# Designing an antibody Fv against antibiotic biosynthesis monooxygenase

The target is an antibiotic biosynthesis monooxygenase from Alphaproteobacteria.

Target sequence: MILERALITVKPGQAEAFKAAFALARPHIEGSKGCRKVEMRPGIENPEDFLLLVWWDMLEDHTVGFRQSDAFTQWRAILGPLFAAPPAVVHHEEPL

Starting Fv, numbered sequentially along each chain: VH: QVQLVQSGAEVKKPGASVKVSCRASGYSVTKHFTSWVRQAPGQGLEWMGWIASRDGYSDYSQKLQGRVTMTTDTSTNTVYMELRTLQSDDTAVYYCARSTFRVVGGNIIIENDVWGQGTTVTVSS VL: DVVMTQSPLSLPVTLGQPASISCRSSQSVDPNDVLTDLNWFQQGPGQSPRRLIYKVSNRASGVPDRFSGSGSGTDFTLKISRVEAEDVGVYYCMQLRALRWTFGGGTKVEIK

Every structure and outcome here reflects how a computer model sees the interface, and none comes from an experiment.

## Heavy-chain CDR-H1 and CDR-H2

What happens when the starting design takes heavy-chain F33R+R54H+D55Q+V103L, a set that spans all three heavy-chain loops?

Prediction: The mutant binds more weakly, and the starting design stays. In that design, heavy-chain F33 rests on the target's A23 and L24, and V103 on its Q74 and A77. Heavy-chain R54 and D55 form salt bridges with the target's E30 and R26, respectively. The swaps put a charge against a greasy surface and remove the charged partners of both bridges. The mutant cannot be placed reliably on the target, and no single swap can be blamed.

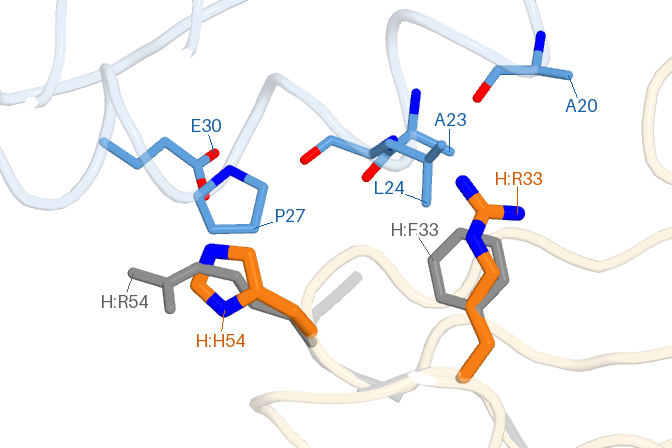
Heavy-chain R54H and F33R laid onto the earlier design's pose, with old side chains in gray, new ones in orange and the target's A20, A23, L24, P27 and E30 in blue. Here and below, any dashes link polar atoms that lie close in one sampled model; the description keeps to bonds found in a majority of the models.

How does the starting design respond to heavy-chain Y57E, in CDR-H2?

Prediction: Binding is weaker, so the swap is dropped. The tyrosine lies against the target's A23, while the glutamate mutant has no dependable bound position. Glutamate gives up the ring's broad surface and adds a negative charge near heavy-chain D55, and either could be the cost.

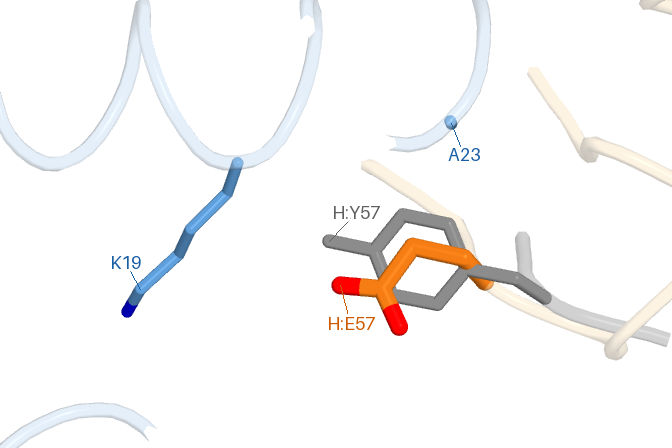
Heavy-chain Y57E with the target's K19 and A23.

What does a larger hydrophobic side chain do in CDR-H1, with heavy-chain V29F?

Prediction: This mutant binds more tightly and becomes the best design so far. Neither valine nor phenylalanine keeps up any contact with the target, so the contacts do not explain the gain. The ring may support the loop from within, but that is a guess.

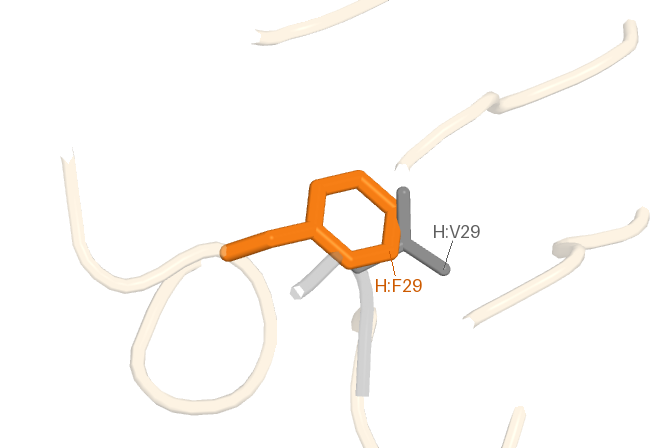
Heavy-chain V29F, with no target residue near enough to be drawn.

## CDR-H3 and the surrounding loops

What comes of giving a CDR-H3 glycine a side chain, with heavy-chain G106N?

Prediction: Binding is about the same, and the swap is not kept. Glycine only grazes the target's P81, whereas asparagine settles against it. A small polar group on a proline ring seems to add little, so a new contact need not be a useful one.

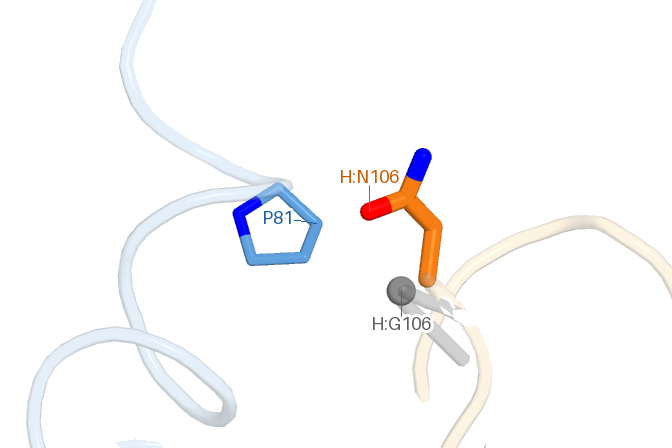
Heavy-chain G106N with the target's P81.

What difference does a hydroxyl group make in CDR-H3, with heavy-chain F101Y?

Prediction: The mutant binds more tightly, and Y101 joins F29 in the best design so far. Phenylalanine sits against the target's L24 and I78. Tyrosine preserves that packing and adds hydrogen bonds to the target's H28 side chain and L24 backbone. The likely lesson is that a polar tip pays when it finds partners and the ring beneath it keeps its hydrophobic contacts.

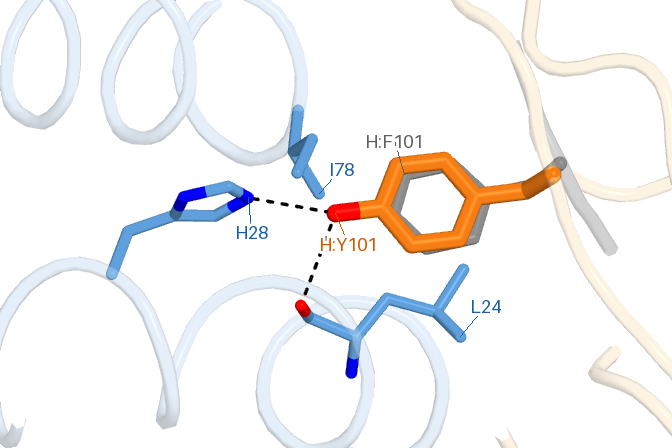
Heavy-chain F101Y with the target's L24, H28 and I78.

How does the design fare with heavy-chain F33L+R54S+D55S+G106N, spread over the three heavy-chain loops?

Prediction: Tighter binding results, and all four swaps are carried forward. Heavy-chain L33 covers the target's L24, as phenylalanine did. Heavy-chain R54 lay against the target's P27 and E30 and formed a salt bridge with E30, whereas S54 only brushes them. Heavy-chain D55 paired with the target's R26 but also sat near the like charge of E30, and S55 simply rests on R26. Heavy-chain 106 skims P81 both before and after.

The design therefore improves while giving up its salt bridges. Exposed charge pairs compete with water and are often worth little, and relief from the repulsion with E30 may help. Because the swaps come together, none can claim the credit.

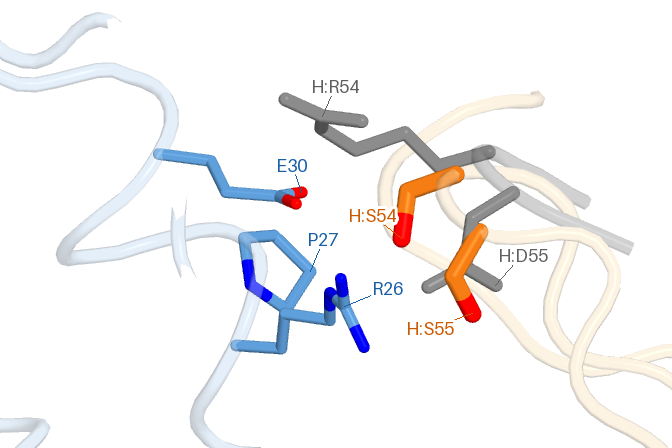
Heavy-chain R54S and D55S with the target's R26, P27 and E30.

What does a longer side chain do in CDR-L3, with light-chain A98L?

Prediction: There is no real change in binding, and alanine stays. Alanine touches the target's E16, and leucine reaches A17 as well. With a charged residue as one of its neighbors, the extra hydrophobic surface may remain too exposed to matter.

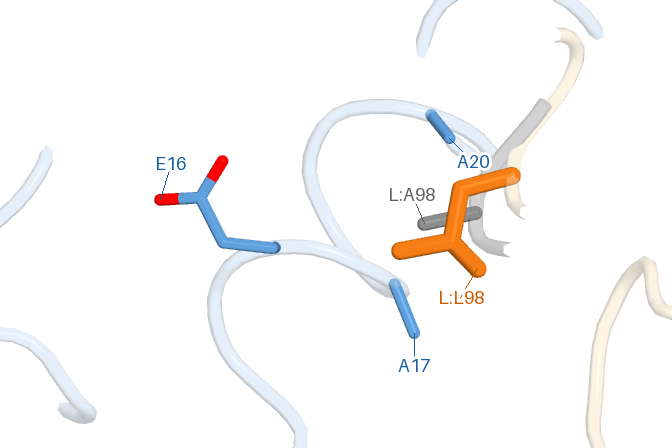
Light-chain A98L with the target's E16, A17 and A20.

What if the CDR-H3 tyrosine becomes a long, positively charged residue, with heavy-chain Y101R?

Prediction: The mutant binds far more weakly, and tyrosine is retained. Y101 both packs against the target's L24 and I78 and hydrogen-bonds to H28 and the L24 backbone. With arginine, no trustworthy complex emerges. Arginine can donate hydrogen bonds too, but its charge is probably costly between these hydrophobic residues. Phenylalanine and tyrosine both fit, which suggests that the ring is the basic requirement.

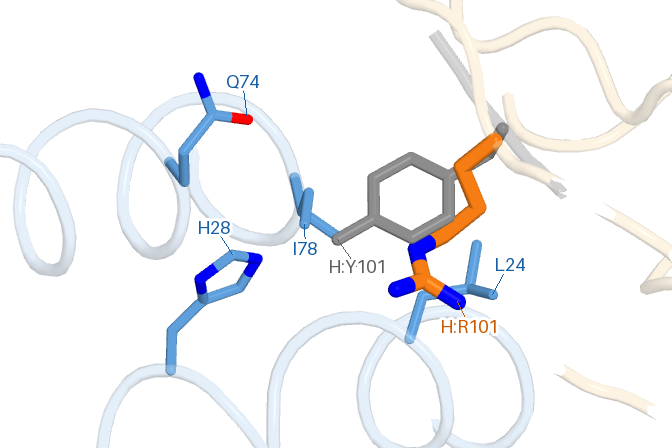
Heavy-chain Y101R laid onto the earlier design's pose, with the target's L24, H28, Q74 and I78.

How does a hydrophobic residue compare with a polar one in CDR-H3, with heavy-chain N106I?

Prediction: The two bind about equally well, so asparagine remains. Each makes only glancing contact with the target's P81. Glycine, asparagine and isoleucine have now given similar results, as one would expect at the rim of an interface.

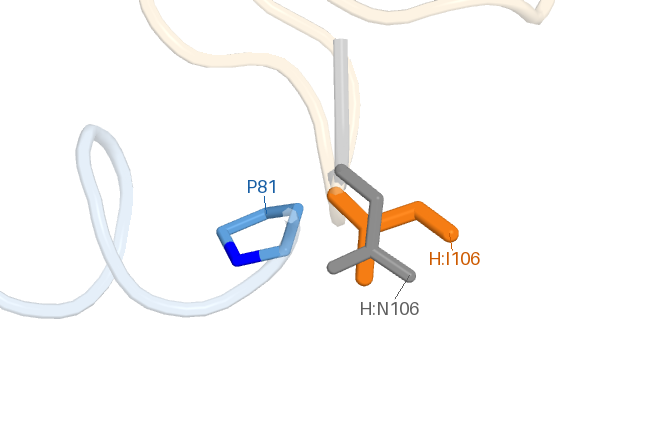
Heavy-chain N106I with the target's P81.

## CDR-H2 and the target's R26

What does heavy-chain Y57E do when it is made in the best design so far?

Prediction: This time the mutant binds more tightly, and E57 is kept. In this background the tyrosine hardly reaches the target's K19 and A23. Glutamate lies against A23 and forms a salt bridge with R26. Elsewhere, heavy-chain N106 settles onto the target's P81, and heavy-chain I108 gains contact with L24.

The same swap weakened predicted binding in the starting design, where tyrosine was better seated and heavy-chain D55 already paired with R26. With serine at 55, R26 is plausibly free for a new partner, and E57 has no neighboring aspartate to repel it. Other positions have changed too, so this explanation is an inference. Either way, the value of a swap depends on the design that receives it.

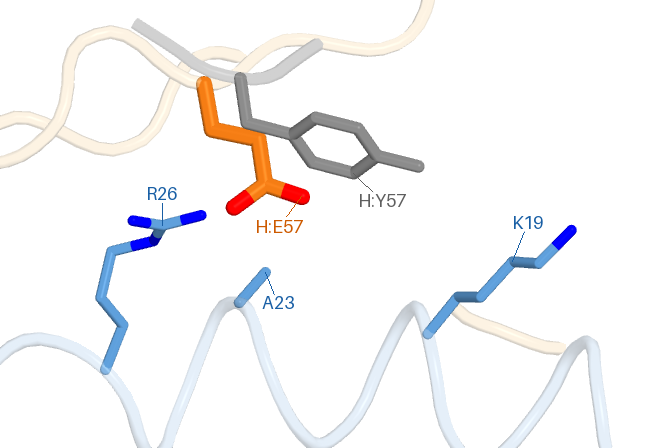
Heavy-chain Y57E with the target's K19, A23 and R26.

## CDR-H3, CDR-H1 and the light-chain loops

What is the effect of an aromatic ring further along CDR-H3, with heavy-chain I108Y?

Prediction: Binding is much weaker, and isoleucine stays. I108 spans the target's L24 and I78, but tyrosine holds on to I78 alone. Heavy-chain N106 also loses its contact with P81. The larger ring probably fits poorly and shifts the loop, so a residue that suits position 101 does not suit 108.

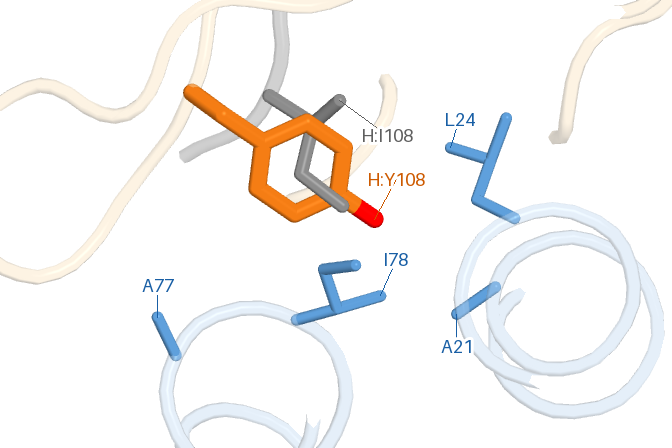
Heavy-chain I108Y with the target's A21, L24, A77 and I78.

How does light-chain A98L behave now that heavy-chain E57 is in place?

Prediction: Once again binding is essentially unchanged, and the swap is left out. Leucine extends alanine's contact with the target's E16 to A17, and light-chain V34 picks up A17 too. In both backgrounds, extra contact at this edge brings no clear return.

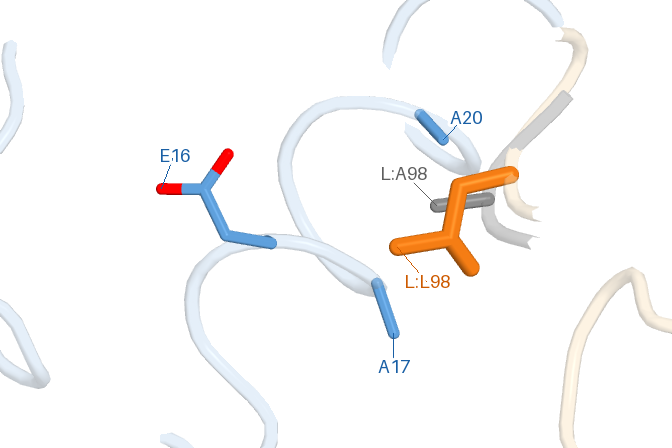
Light-chain A98L with the target's E16, A17 and A20.

What follows from exchanging a charged CDR-H1 residue for a hydrophobic one, with heavy-chain K31L?

Prediction: Binding holds about level, and lysine remains. Lysine has no lasting contact with the target, and leucine just reaches P27. So light a touch probably buries too little surface to count.

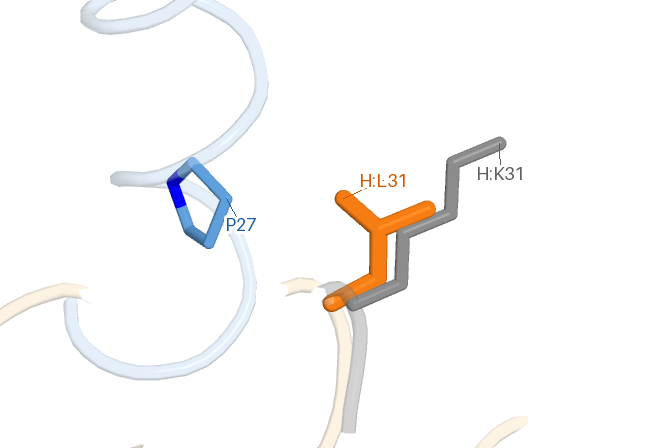
Heavy-chain K31L with the target's P27.

What happens when both chains change, with heavy-chain I108K and light-chain V34W+L35F+A98T?

Prediction: The mutant binds far more weakly, and none of its swaps is kept. Beforehand, heavy-chain I108 lies on the target's L24 and I78. Light-chain V34 meets the target's L82, light-chain L35 covers A20 and A21, and light-chain A98 touches E16. Afterward, the Fv has no convincing placement on the target. Lysine brings a charge to a hydrophobic patch, and the larger rings in CDR-L1 may crowd the helices, but their separate effects cannot be told apart.

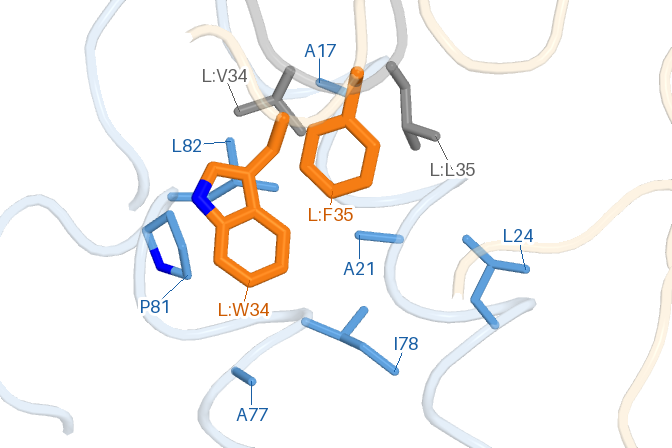
Light-chain L35F and V34W with the target's A17, A21, L24, A77, I78, P81 and L82.

What does a short acidic side chain do in CDR-H1, with heavy-chain L33D?

Prediction: Binding becomes much weaker, so leucine is retained. L33 rests on the target's L24, whereas the aspartate mutant's position on the target is uncertain. A carboxylate there would probably shed water without gaining a partner. Phenylalanine and leucine are both accommodated, while both mutants with a charge here fare worse, although arginine came with other swaps.

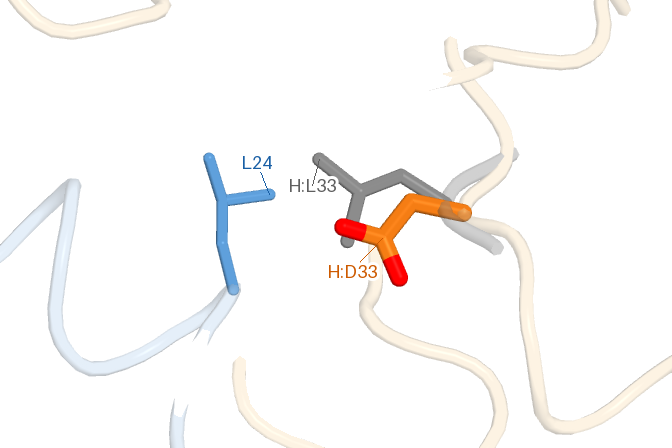
Heavy-chain L33D laid onto the earlier design's pose, with the target's L24.

## What this target wants from a binder

The best design overall carries heavy-chain V29F+F33L+R54S+D55S+Y57E+F101Y+G106N and the original light chain. It is predicted to bind far more tightly than the starting design, and its interface is modelled with confidence.

Final sequence: VH: QVQLVQSGAEVKKPGASVKVSCRASGYSFTKHLTSWVRQAPGQGLEWMGWIASSSGESDYSQKLQGRVTMTTDTSTNTVYMELRTLQSDDTAVYYCARSTYRVVGNNIIIENDVWGQGTTVTVSS VL: DVVMTQSPLSLPVTLGQPASISCRSSQSVDPNDVLTDLNWFQQGPGQSPRRLIYKVSNRASGVPDRFSGSGSGTDFTLKISRVEAEDVGVYYCMQLRALRWTFGGGTKVEIK

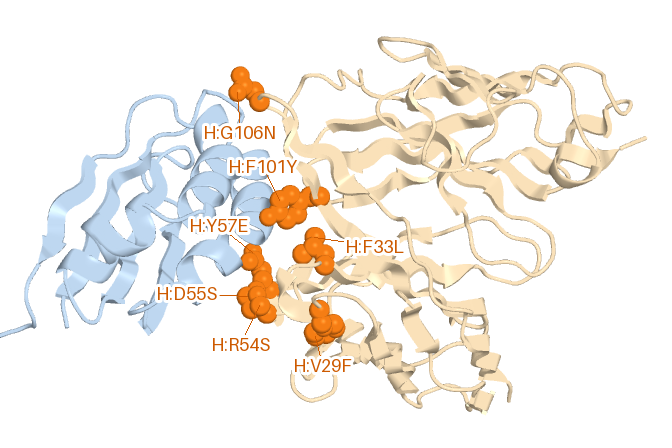
The whole final complex, with the target in pale blue, the binder in pale orange and the side chains that differ from the start as orange spheres.

The predictions favor a close hydrophobic fit around L24 and I78 on the target's helices. Heavy-chain 33 suits an uncharged, hydrophobic residue such as leucine, and 108 prefers isoleucine to tyrosine. Heavy-chain 101 suits an aromatic ring, and of those tried, tyrosine does best, with a hydrogen bond to the target's H28. Heavy-chain W50 and V103 cover the target's A23 and A77, and light-chain V34, L35 and L99 extend the hydrophobic surface over A20, A21, L24 and L82, though none of these was tested alone.

At the polar edge, the predictions favor heavy-chain E57 as the partner for the target's R26, with serines at 54 and 55. They also favor heavy-chain F29, for reasons the contacts do not reveal. Heavy-chain 31 and 106 and light-chain 98 are indifferent to the swaps tried. The changes to avoid are a charge at heavy-chain 33 or 101, a bulky ring and probably a charge at 108, and possibly acidic residues at both 55 and 57.